User: What chemical problem does this site on the mRNA interferase MazF pose for a nanobody?

Target sequence: MALLYQPRPGEVVMCDFQGYVAPEMIKRRPVVVLARNRRNRQLVTVVPLSTTAPNPLEAYHHQLAQSPLPNAQGIACWAKCDMVATVSLARLDRCKAGRGKYVAPMLPTPDLASIRAGVAIALGVP

Starting nanobody: QVQLVQSGGGLVQAGGSLRLSCAASVRIDDLDFMGWYRQAPGKQRELVADISWWGGTNYADSGKGRFTISRDNAKNTVYLQMNRLKPEDTAVYYCHAEDYFKGKSEAWGQGTQVTVSS

Predicted complex (target, then binder):
């Protein structure tokens, strides 16, 4: 199911990466929106989130202050900033929080800023 | 197709504990949710608890505080720990999964009887 709206920077949504090739993201994973595409309203740039701690931990990984995922209090969550991607809204859906409950949580501003910094590191920019 | 194989269950005295297990034929981090439903005689199947691949849990009020759902990704298995069991927990318990491989289809386990004697 595709989103009916272009999500804002900081929104956390589910992204279906079907059709990608391993070791890319190839499964449905939560992502945080970093940027809307100015010229194409059907595109956004995202960073995937993971509950698995990166090993080794790199400078472009960021552990969120707390997980934005539904019902995930106490579960650690990392942004994999090196896996930044531009995707279609057709791949996106809100996070299922329970039967009939769908949400798109918003990350706190400090976490979003840290993720953007992580992407800059992954891309080799100061 | 996802296959779910349940184990555990049986007869237990009120106040006792049981642990149900459900092994999946695929990696459970590929499934949106796994969980447990139950059906008592003459009643509709109802959710007991579920857990997402990211570890988020939901519990029905009837078992909240007494039941704990957990997952072991290495064994592709989800567990339901049921403590302080009551006769009203008597039901057939079914493992359930939402599955990516068949267009967001679902799969069910074979069912296991849990009987709680007073």
């Amino acid at each position: 199911m595709a989103l009916l709206y272009q999500p804002r920077p900081g929104e956390v949504v589910m992204c279906d990466f079907q059709g990608y090739v391993a070791p890319e993201m190839i499964k449905r994973r939560p992502v945080v929106v970093l940027a809307r595409n100015r010229r194409n309203r059907q595109l956004v740039t995202v960073v995937p989130l993971s509950t698995t701690a990166p090993n080794p931990l790199e400078a472009y990984h960021h552990q969120l202050a707390q997980s934005p995922l539904p019902n995930a209090q106490g579960i650690a969550c990392w942004a994999k900033c090196d896996m930044v991607a531009t995707v279609s809204l057709a791949r996106l859906d809100r996070c299922k929080a329970g039967r009939g409950k769908y949400v798109a949580p918003m990350l706190p501003t400090p976490d979003l800023a840290s993720i953007r910094a992580g992407v800059a590191i992954a891309l080799g920019v100061p | 197709q996802v296959q779910l194989v349940q184990s555990g269950g049986g007869l237990v005295q009120a106040g006792g504990s049981l642990r149900l297990s459900c092994a999946a034929s695929v990696r459970i981090d590929d499934l949106d949710f796994m969980g447990w439903y139950r059906q008592a005689p003459g009643k509709q199947r109802e959710l007991v608890a579920d857990i997402s691949w990211w570890g988020g849990t939901n519990y029905a009020d009837s078992g909240k505080g007494r039941f704990t759902i957990s997952r072991d990704n290495a064994k592709n298995t989800v567990y339901l720990q049921m403590n302080r069991l009551k006769p009203e927990d008597t039901a057939v318990y079914y493992c359930h999964a939402e599955d990516y491989f068949k267009g967001k289809s679902e799969a069910w386990g074979q069912g296991t009887q849990v009987t709680v004697s007073s």

Expert: Its strands and loops mix charged side chains with nonpolar ones, so a binder must cover greasy surface without stranding a charge. The structures and outcomes here are model predictions, and experiments might show otherwise.

Numbering is sequential along each chain, with no antibody scheme. Each trial makes substitutions in the nanobody and is compared with the reference, the best design so far. That is initially the starting nanobody, which the model cannot place reliably on MazF.

User: If the variant with aspartate 30 to leucine and tyrosine 100 to arginine were made, would it be predicted to lose grip?

Expert: No, its predicted grip stays about the same. These substitutions remove a negative charge from CDR1 and add a positive one to CDR3, but the placement remains uncertain, so there are no contacts to interpret.

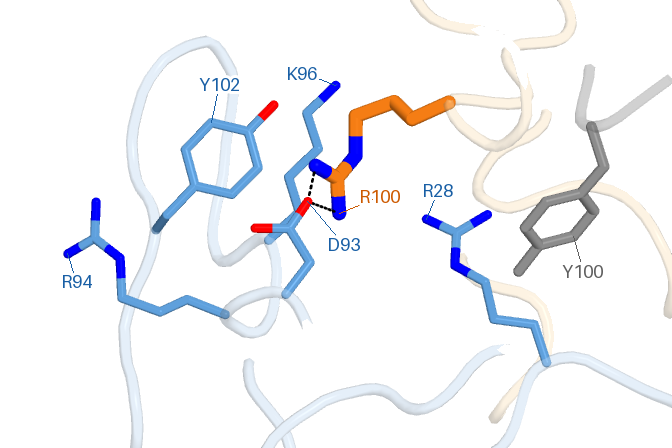
Tyrosine 100 to arginine, overlaid near target Arg28 and Asp93, with the old side chain gray, the new one orange and target residues blue. Only one of the repeated predictions is pictured each time, with dashes for its possible hydrogen bonds; the discussion ignores those that don't recur across predictions.

User: Should I expect arginine 27 to methionine, aspartate 29 to asparagine, glycine 56 to leucine and glutamate 98 to leucine to leave binding intact, or change it?

Expert: Change it, for the worse, in the prediction. Charges disappear from CDR1 and CDR3, and CDR2 gains bulk. Neither design docks convincingly, which leaves the decline unexplained.

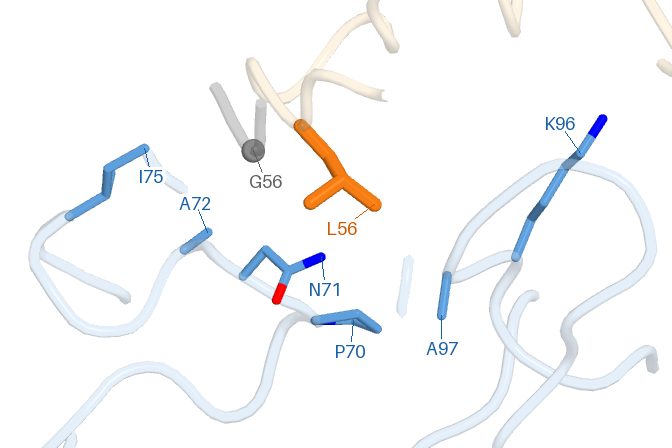
Glycine 56 to leucine, with target Pro70, Asn71 and Ile75.

User: Do arginine 27 to serine, phenylalanine 33 to asparagine, glycine 55 to aspartate and threonine 57 to glutamate make a better predicted binder?

Expert: No, a worse one in the model. CDR1 loses a ring and CDR2 becomes more acidic, but without a dependable pose the cause is unclear.

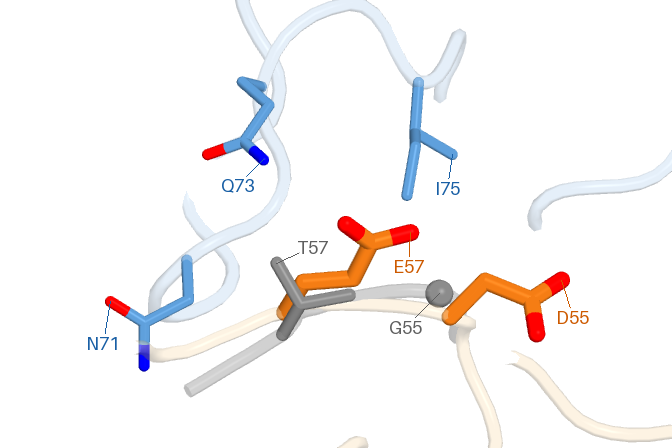
Threonine 57 to glutamate and glycine 55 to aspartate, with target Asn71, Gln73 and Ile75.

User: Do tryptophan 54 to tyrosine and asparagine 58 to aspartate make a weaker predicted binder?

Expert: No, a stronger one in the model, and it becomes the reference. A well-defined pose emerges. In CDR2, Tyr54 rests against target Thr51, Leu69, Pro70 and Ala72 and hydrogen-bonds to the Pro70 backbone, while Asp58 only grazes target Asn71. Tyrosine plausibly suits this loop by combining a flat nonpolar face with a hydroxyl, though the two substitutions are not tested separately.

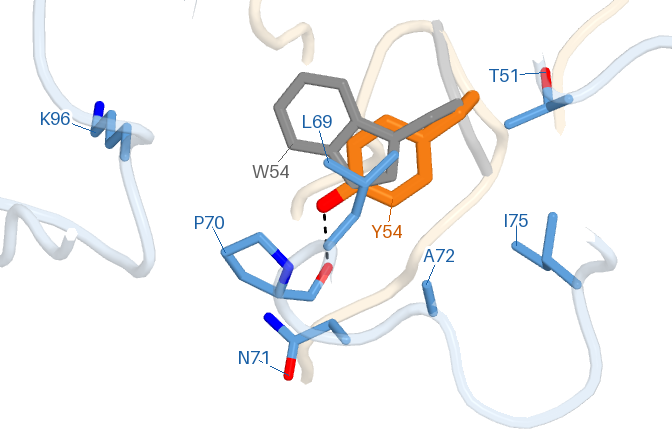
Tryptophan 54 to tyrosine, with target Thr51, Leu69, Pro70 and Ala72.

User: What do aspartate 30 to valine, tyrosine 54 to histidine, glycine 56 to asparagine and aspartate 99 to phenylalanine do to the modelled strength of the complex?

Expert: They weaken it greatly in the model, and the pose dissolves. Binder Asp30, Gly56 and Asp99 touch MazF only lightly in the reference, so suspicion falls on losing Tyr54. Histidine is shorter and more polar, and may not reproduce its fit.

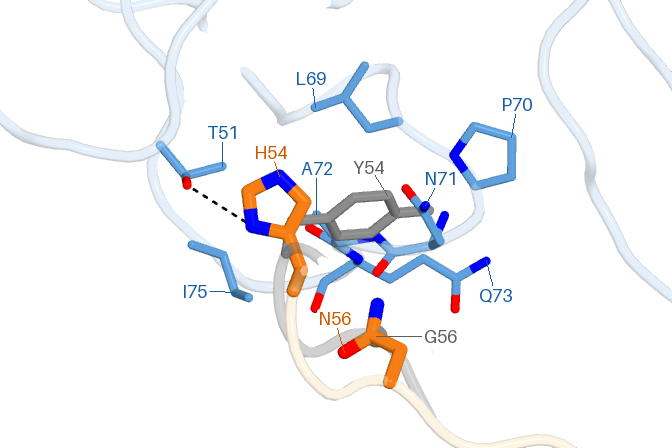
Tyrosine 54 to histidine and glycine 56 to asparagine, with target Leu69, Pro70 and Asn71.

User: With phenylalanine 33 to tyrosine, threonine 57 to glycine, tyrosine 100 to phenylalanine and phenylalanine 101 to asparagine, would the predicted grip loosen?

Expert: No, it is predicted to stay about the same, although the pose shifts. Tyr33 keeps the contact with target Lys96 and adds a hydrogen bond to its backbone. Residue 100 moves from target Lys96 and Tyr102 to Arg28. Asn101 trades broad contact around target Asp16 and Asp93 for a hydrogen bond to the Arg28 backbone. Binder Arg27 also leaves the like-charged target Lys27. Gains and losses may cancel, and the reference stands.

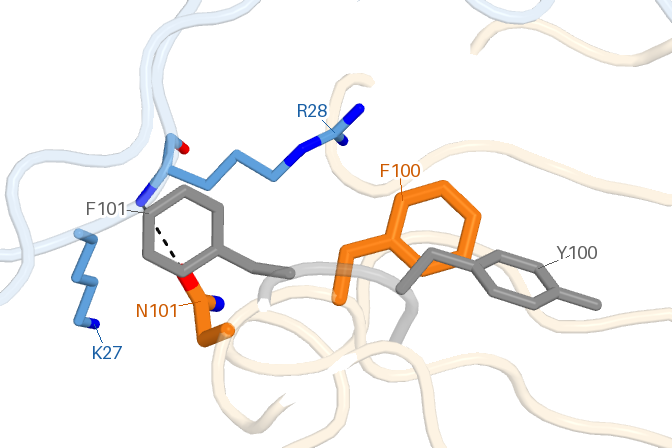
Phenylalanine 101 to asparagine and tyrosine 100 to phenylalanine, overlaid beside target Lys27 and Arg28.

User: Should I expect tyrosine 54 to aspartate and lysine 104 to aspartate to change binding?

Expert: Yes, much for the worse by prediction, with no reliable pose left. Binder Lys104 has no lasting contact to lose, so position 54 is the likelier cause: a short carboxylate is a poor partner for target Leu69 and Pro70.

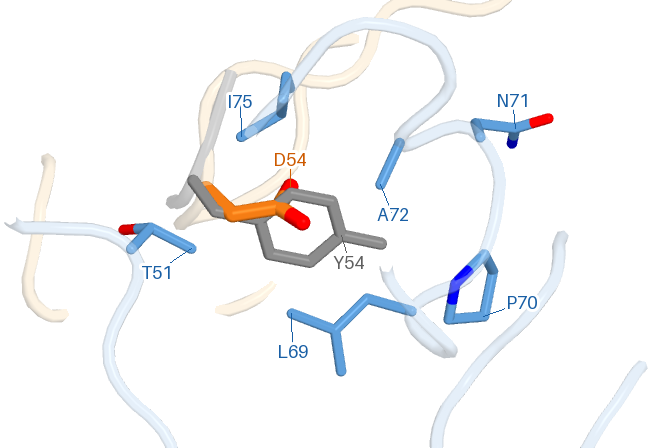
Tyrosine 54 to aspartate, overlaid on the earlier pose beside target Leu69, Pro70 and Ala72.

User: Do leucine 31 to aspartate and threonine 57 to valine improve predicted binding?

Expert: No, it is predicted to be far worse, and the placement becomes uncertain. Binder Leu31 makes no consistent contact and Thr57 just brushes target Asn71, so the contacts do not explain this. Leu31 might support the shape of CDR1.

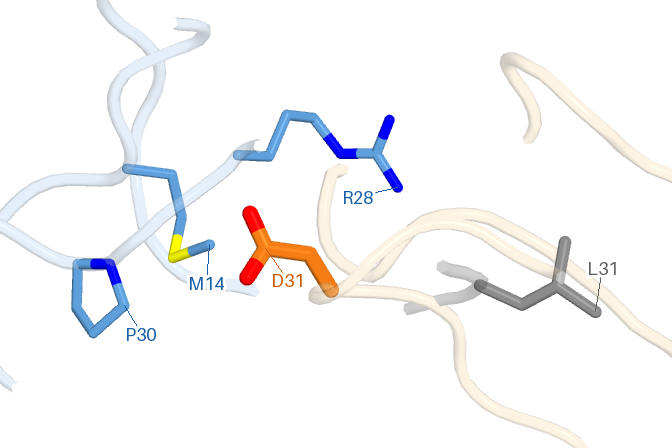
Leucine 31 to aspartate, overlaid on the earlier pose with target Met14, Arg28 and Pro30.

User: Do aspartate 30 to phenylalanine, phenylalanine 33 to leucine, phenylalanine 101 to valine and lysine 102 to histidine make a weaker predicted binder?

Expert: Yes, weaker in the model, which no longer settles on a pose. In the reference, Phe33 leans on target Lys96 and Phe101 covers the patch around Asp16, Arg28 and Asp93; the other two contacts are slight. Smaller nonpolar side chains may cover less without adding polar bonds, but no single substitution can be blamed.

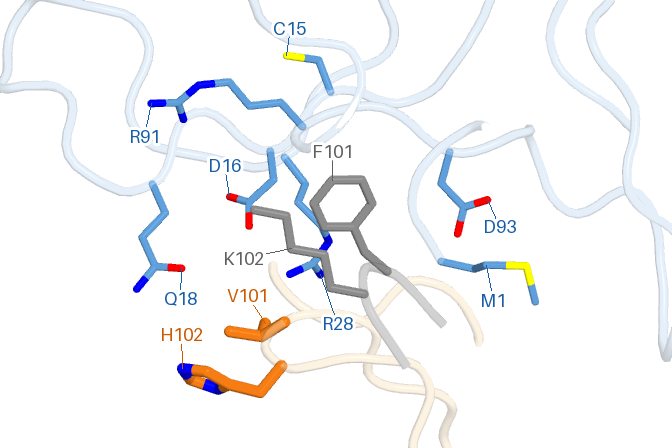
Phenylalanine 101 to valine and lysine 102 to histidine, overlaid on the earlier pose near target Asp16, Arg28 and Asp93.

User: What do phenylalanine 33 to aspartate, tyrosine 100 to lysine, phenylalanine 101 to glutamine and lysine 102 to glycine do to the modelled complex?

Expert: They are predicted to weaken it, leaving no trustworthy pose. The rings lying against target Lys96, Tyr102 and the Asp16 patch all go at once. That may be too much to lose together, and it says little about each replacement alone.

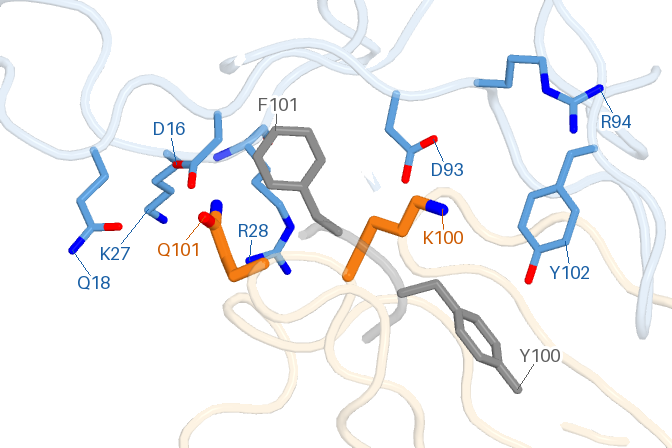
Phenylalanine 101 to glutamine and tyrosine 100 to lysine, overlaid on the earlier pose near target Asp16, Arg28 and Tyr102.

User: Would a variant with tyrosine 54 to glutamate and aspartate 99 to glutamate be predicted to lose grip?

Expert: Yes, its predicted grip loosens sharply, and its position becomes unclear. The substitution at 99 conserves the charge and affects only a glancing contact with target Arg28. More likely, glutamate can neither replace the ring of Tyr54 nor donate a hydrogen bond to the target Pro70 backbone.

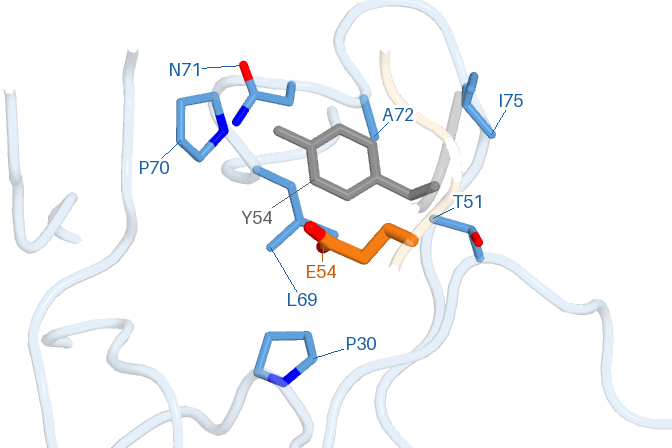
Tyrosine 54 to glutamate, with target Thr51, Leu69, Pro70 and Ala72.

User: Should I expect aspartate 32 to serine and phenylalanine 101 to leucine to leave binding intact?

Expert: No, predicted binding gets worse, and the docking turns unreliable. In CDR1, Asp32 forms a salt bridge with target Arg28 that neutral serine cannot make. Leucine also offers less surface than Phe101, so either substitution could contribute.

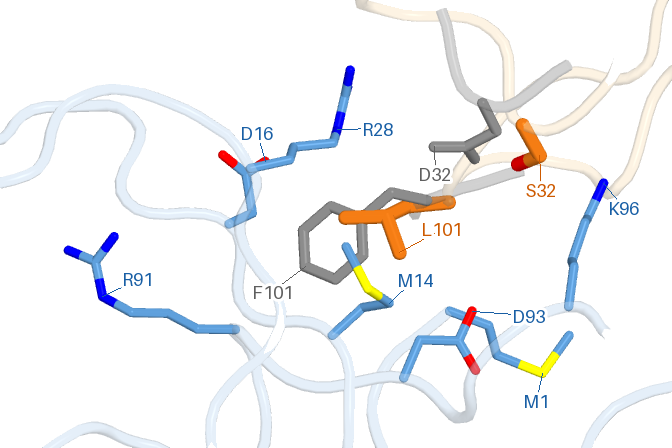
Phenylalanine 101 to leucine and aspartate 32 to serine, with target Asp16, Arg28 and Asp93.

User: Do phenylalanine 101 to aspartate and glutamate 106 to aspartate make a better predicted binder?

Expert: No, it is about equal in the model, so the reference stays. Asp101 gives up the ring's broad contact and merely skims target Lys27, while residue 106 stays out of the interface. Binder Tyr100 gains contact with target Arg28, and binder Arg27 moves away from Lys27, which may compensate. Phe101 therefore appears replaceable.

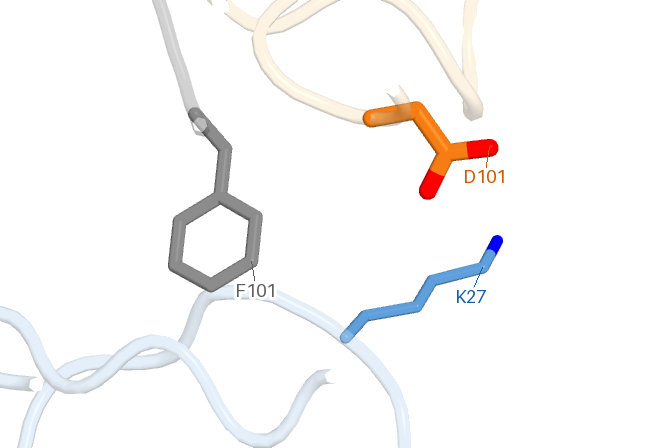
Phenylalanine 101 to aspartate, overlaid beside target Lys27.

User: Do tyrosine 100 to arginine and phenylalanine 101 to glutamine weaken predicted binding?

Expert: No, it is predicted to be far stronger, and this becomes the reference. Where Tyr100 lay against target Lys96 and Tyr102, Arg100 forms a salt bridge with Asp93 and lies along Arg28, despite their like charges. Gln101 hydrogen-bonds to target Asp16 and the Ile26 backbone and contacts Gln18. An amide probably suits this polar patch because it supplies bonding partners that a phenyl ring lacks.

Both substitutions appear in earlier trials without a gain, in different company, so context evidently matters and the credit belongs to the pair.

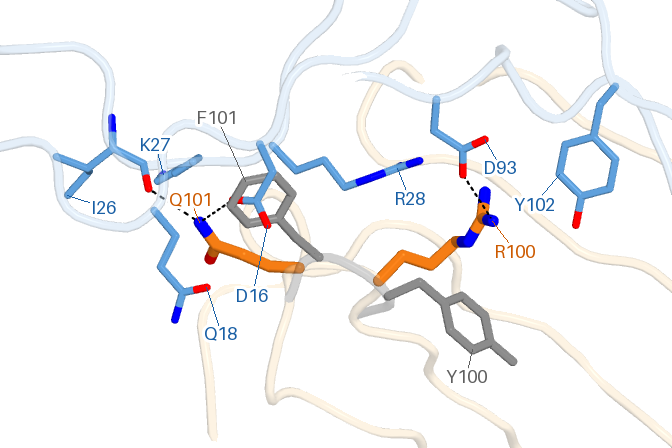
Phenylalanine 101 to glutamine and tyrosine 100 to arginine, overlaid with target Asp16, Ile26, Arg28 and Asp93.

User: What do tryptophan 53 to phenylalanine, aspartate 99 to asparagine and lysine 102 to glycine do to the modelled strength of the complex?

Expert: They strengthen it in the model, and all three carry forward. In CDR2, Phe53 keeps the contacts with target Arg29 and Pro30 and exchanges Thr51 for Met14, so the smaller ring may sit better there. Gly102 retains a backbone hydrogen bond to target Asp16 but loses the one to Gln18. Residue 99 has no stable contact either way. Binder Thr57 also gains a hydrogen bond between its backbone and that of target Asn71.

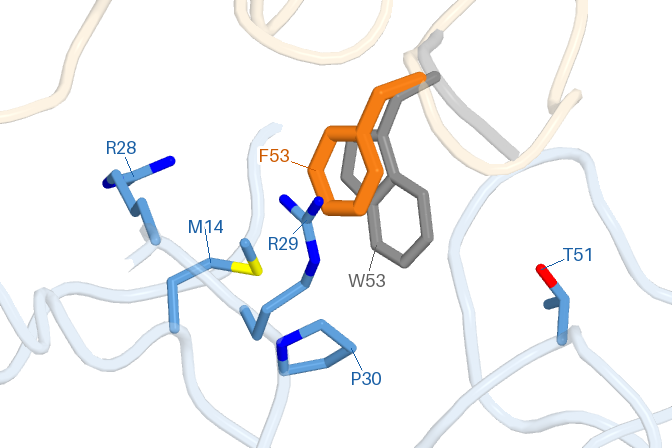
Tryptophan 53 to phenylalanine, with target Met14, Arg29, Pro30 and Thr51.

User: With tyrosine 54 to asparagine, glycine 56 to arginine and aspartate 58 to glutamate, would the predicted grip loosen?

Expert: Yes, drastically in the model, and no clear pose survives. Asparagine again removes the ring from target Leu69, Pro70 and Ala72. Arginine may also crowd that loop, which Gly56 approaches closely, while Asp58 has only faint contacts to lose.

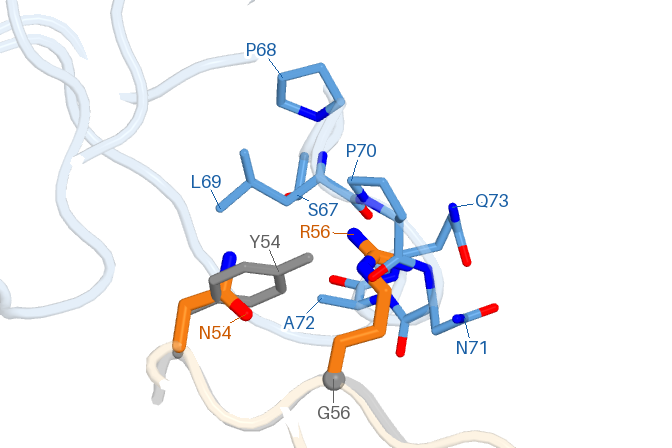
Tyrosine 54 to asparagine and glycine 56 to arginine, overlaid on the earlier pose near target Leu69, Pro70 and Asn71.

User: Should I expect glycine 55 to phenylalanine, arginine 100 to tryptophan and glycine 102 to serine to leave binding intact, or change it?

Expert: Change it, much for the worse by prediction, with the placement in doubt. Tryptophan cannot keep the salt bridge to target Asp93. Replacing the glycines might also add unwelcome bulk near target Ile75 or disturb the backbone bond to Asp16.

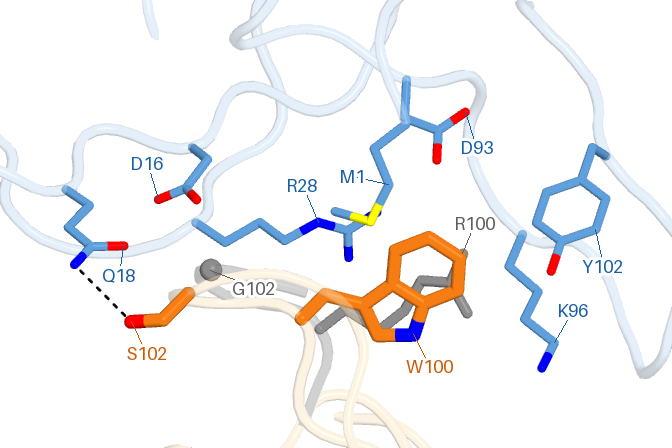
Arginine 100 to tryptophan and glycine 102 to serine, with target Asp16, Arg28 and Asp93.

User: Do phenylalanine 33 to aspartate, serine 52 to methionine, aspartate 58 to methionine and arginine 100 to lysine make a better predicted binder?

Expert: Yes, they do in the model, and this becomes the reference. Asp33 turns a nonpolar contact with target Lys96 into a salt bridge, and Met52 reaches that lysine, which serine did not. Met58 settles against target Ala97 and Gly98, which aspartate only brushed. Lys100 stays beside target Arg28 and gives up the Asp93 salt bridge for a hydrogen bond to Tyr102. Binder Asp29 and Asp32 gain contacts with target Arg29 and Arg28 respectively, while Thr57 loses its backbone-to-backbone bond.

Asp33 and Lys100 also appear in an earlier, unfavorable combination. Here Met52 may supply nonpolar cover that the lost Phe33 once gave, though no variant isolates this.

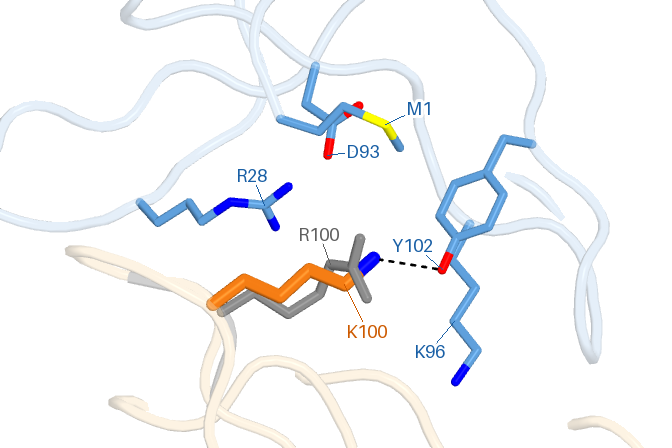
Arginine 100 to lysine, with target Arg28, Asp93, Lys96 and Tyr102.

User: Which design is best overall?

Expert: That last variant, which has a confidently modelled interface and is predicted to bind far better than the start.

Final nanobody: QVQLVQSGGGLVQAGGSLRLSCAASVRIDDLDDMGWYRQAPGKQRELVADIMFYGGTMYADSGKGRFTISRDNAKNTVYLQMNRLKPEDTAVYYCHAENKQGGKSEAWGQGTQVTVSS

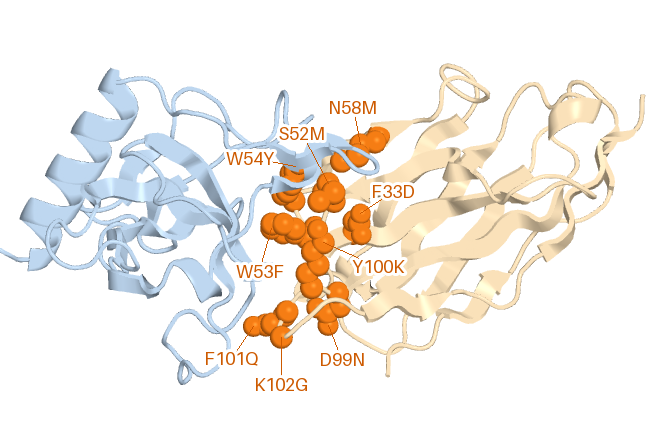
The final complex, with MazF pale blue, the nanobody pale orange and side chains that differ from the start as orange spheres.

User: What does this target want from a binder?

Expert: The predictions favor a nonpolar CDR2 flanked by polar partners. Binder Tyr54 supplies a ring and hydroxyl for the target's Pro70 loop, and Phe53 covers Met14, Arg29 and Pro30. Methionines at 52 and 58 lie along the target's stretch from Lys96 to Gly98.

The target's basic residues are met by acids: binder Asp30 pairs with Lys27, Asp32 with Arg28, and Asp33 and Glu98 with Lys96. In CDR3, the favored designs have a long basic side chain at 100, glutamine at 101 bonding to target Asp16 and the Ile26 backbone, and a backbone bond from 102 to Asp16.

The predictions argue against replacing Tyr54 with a smaller polar or acidic residue and, more tentatively, against removing the charge at 32, putting an acid at 31 or enlarging glycines 55 and 56. All of this rests on substitutions made in groups, so each preference may depend on its neighbors.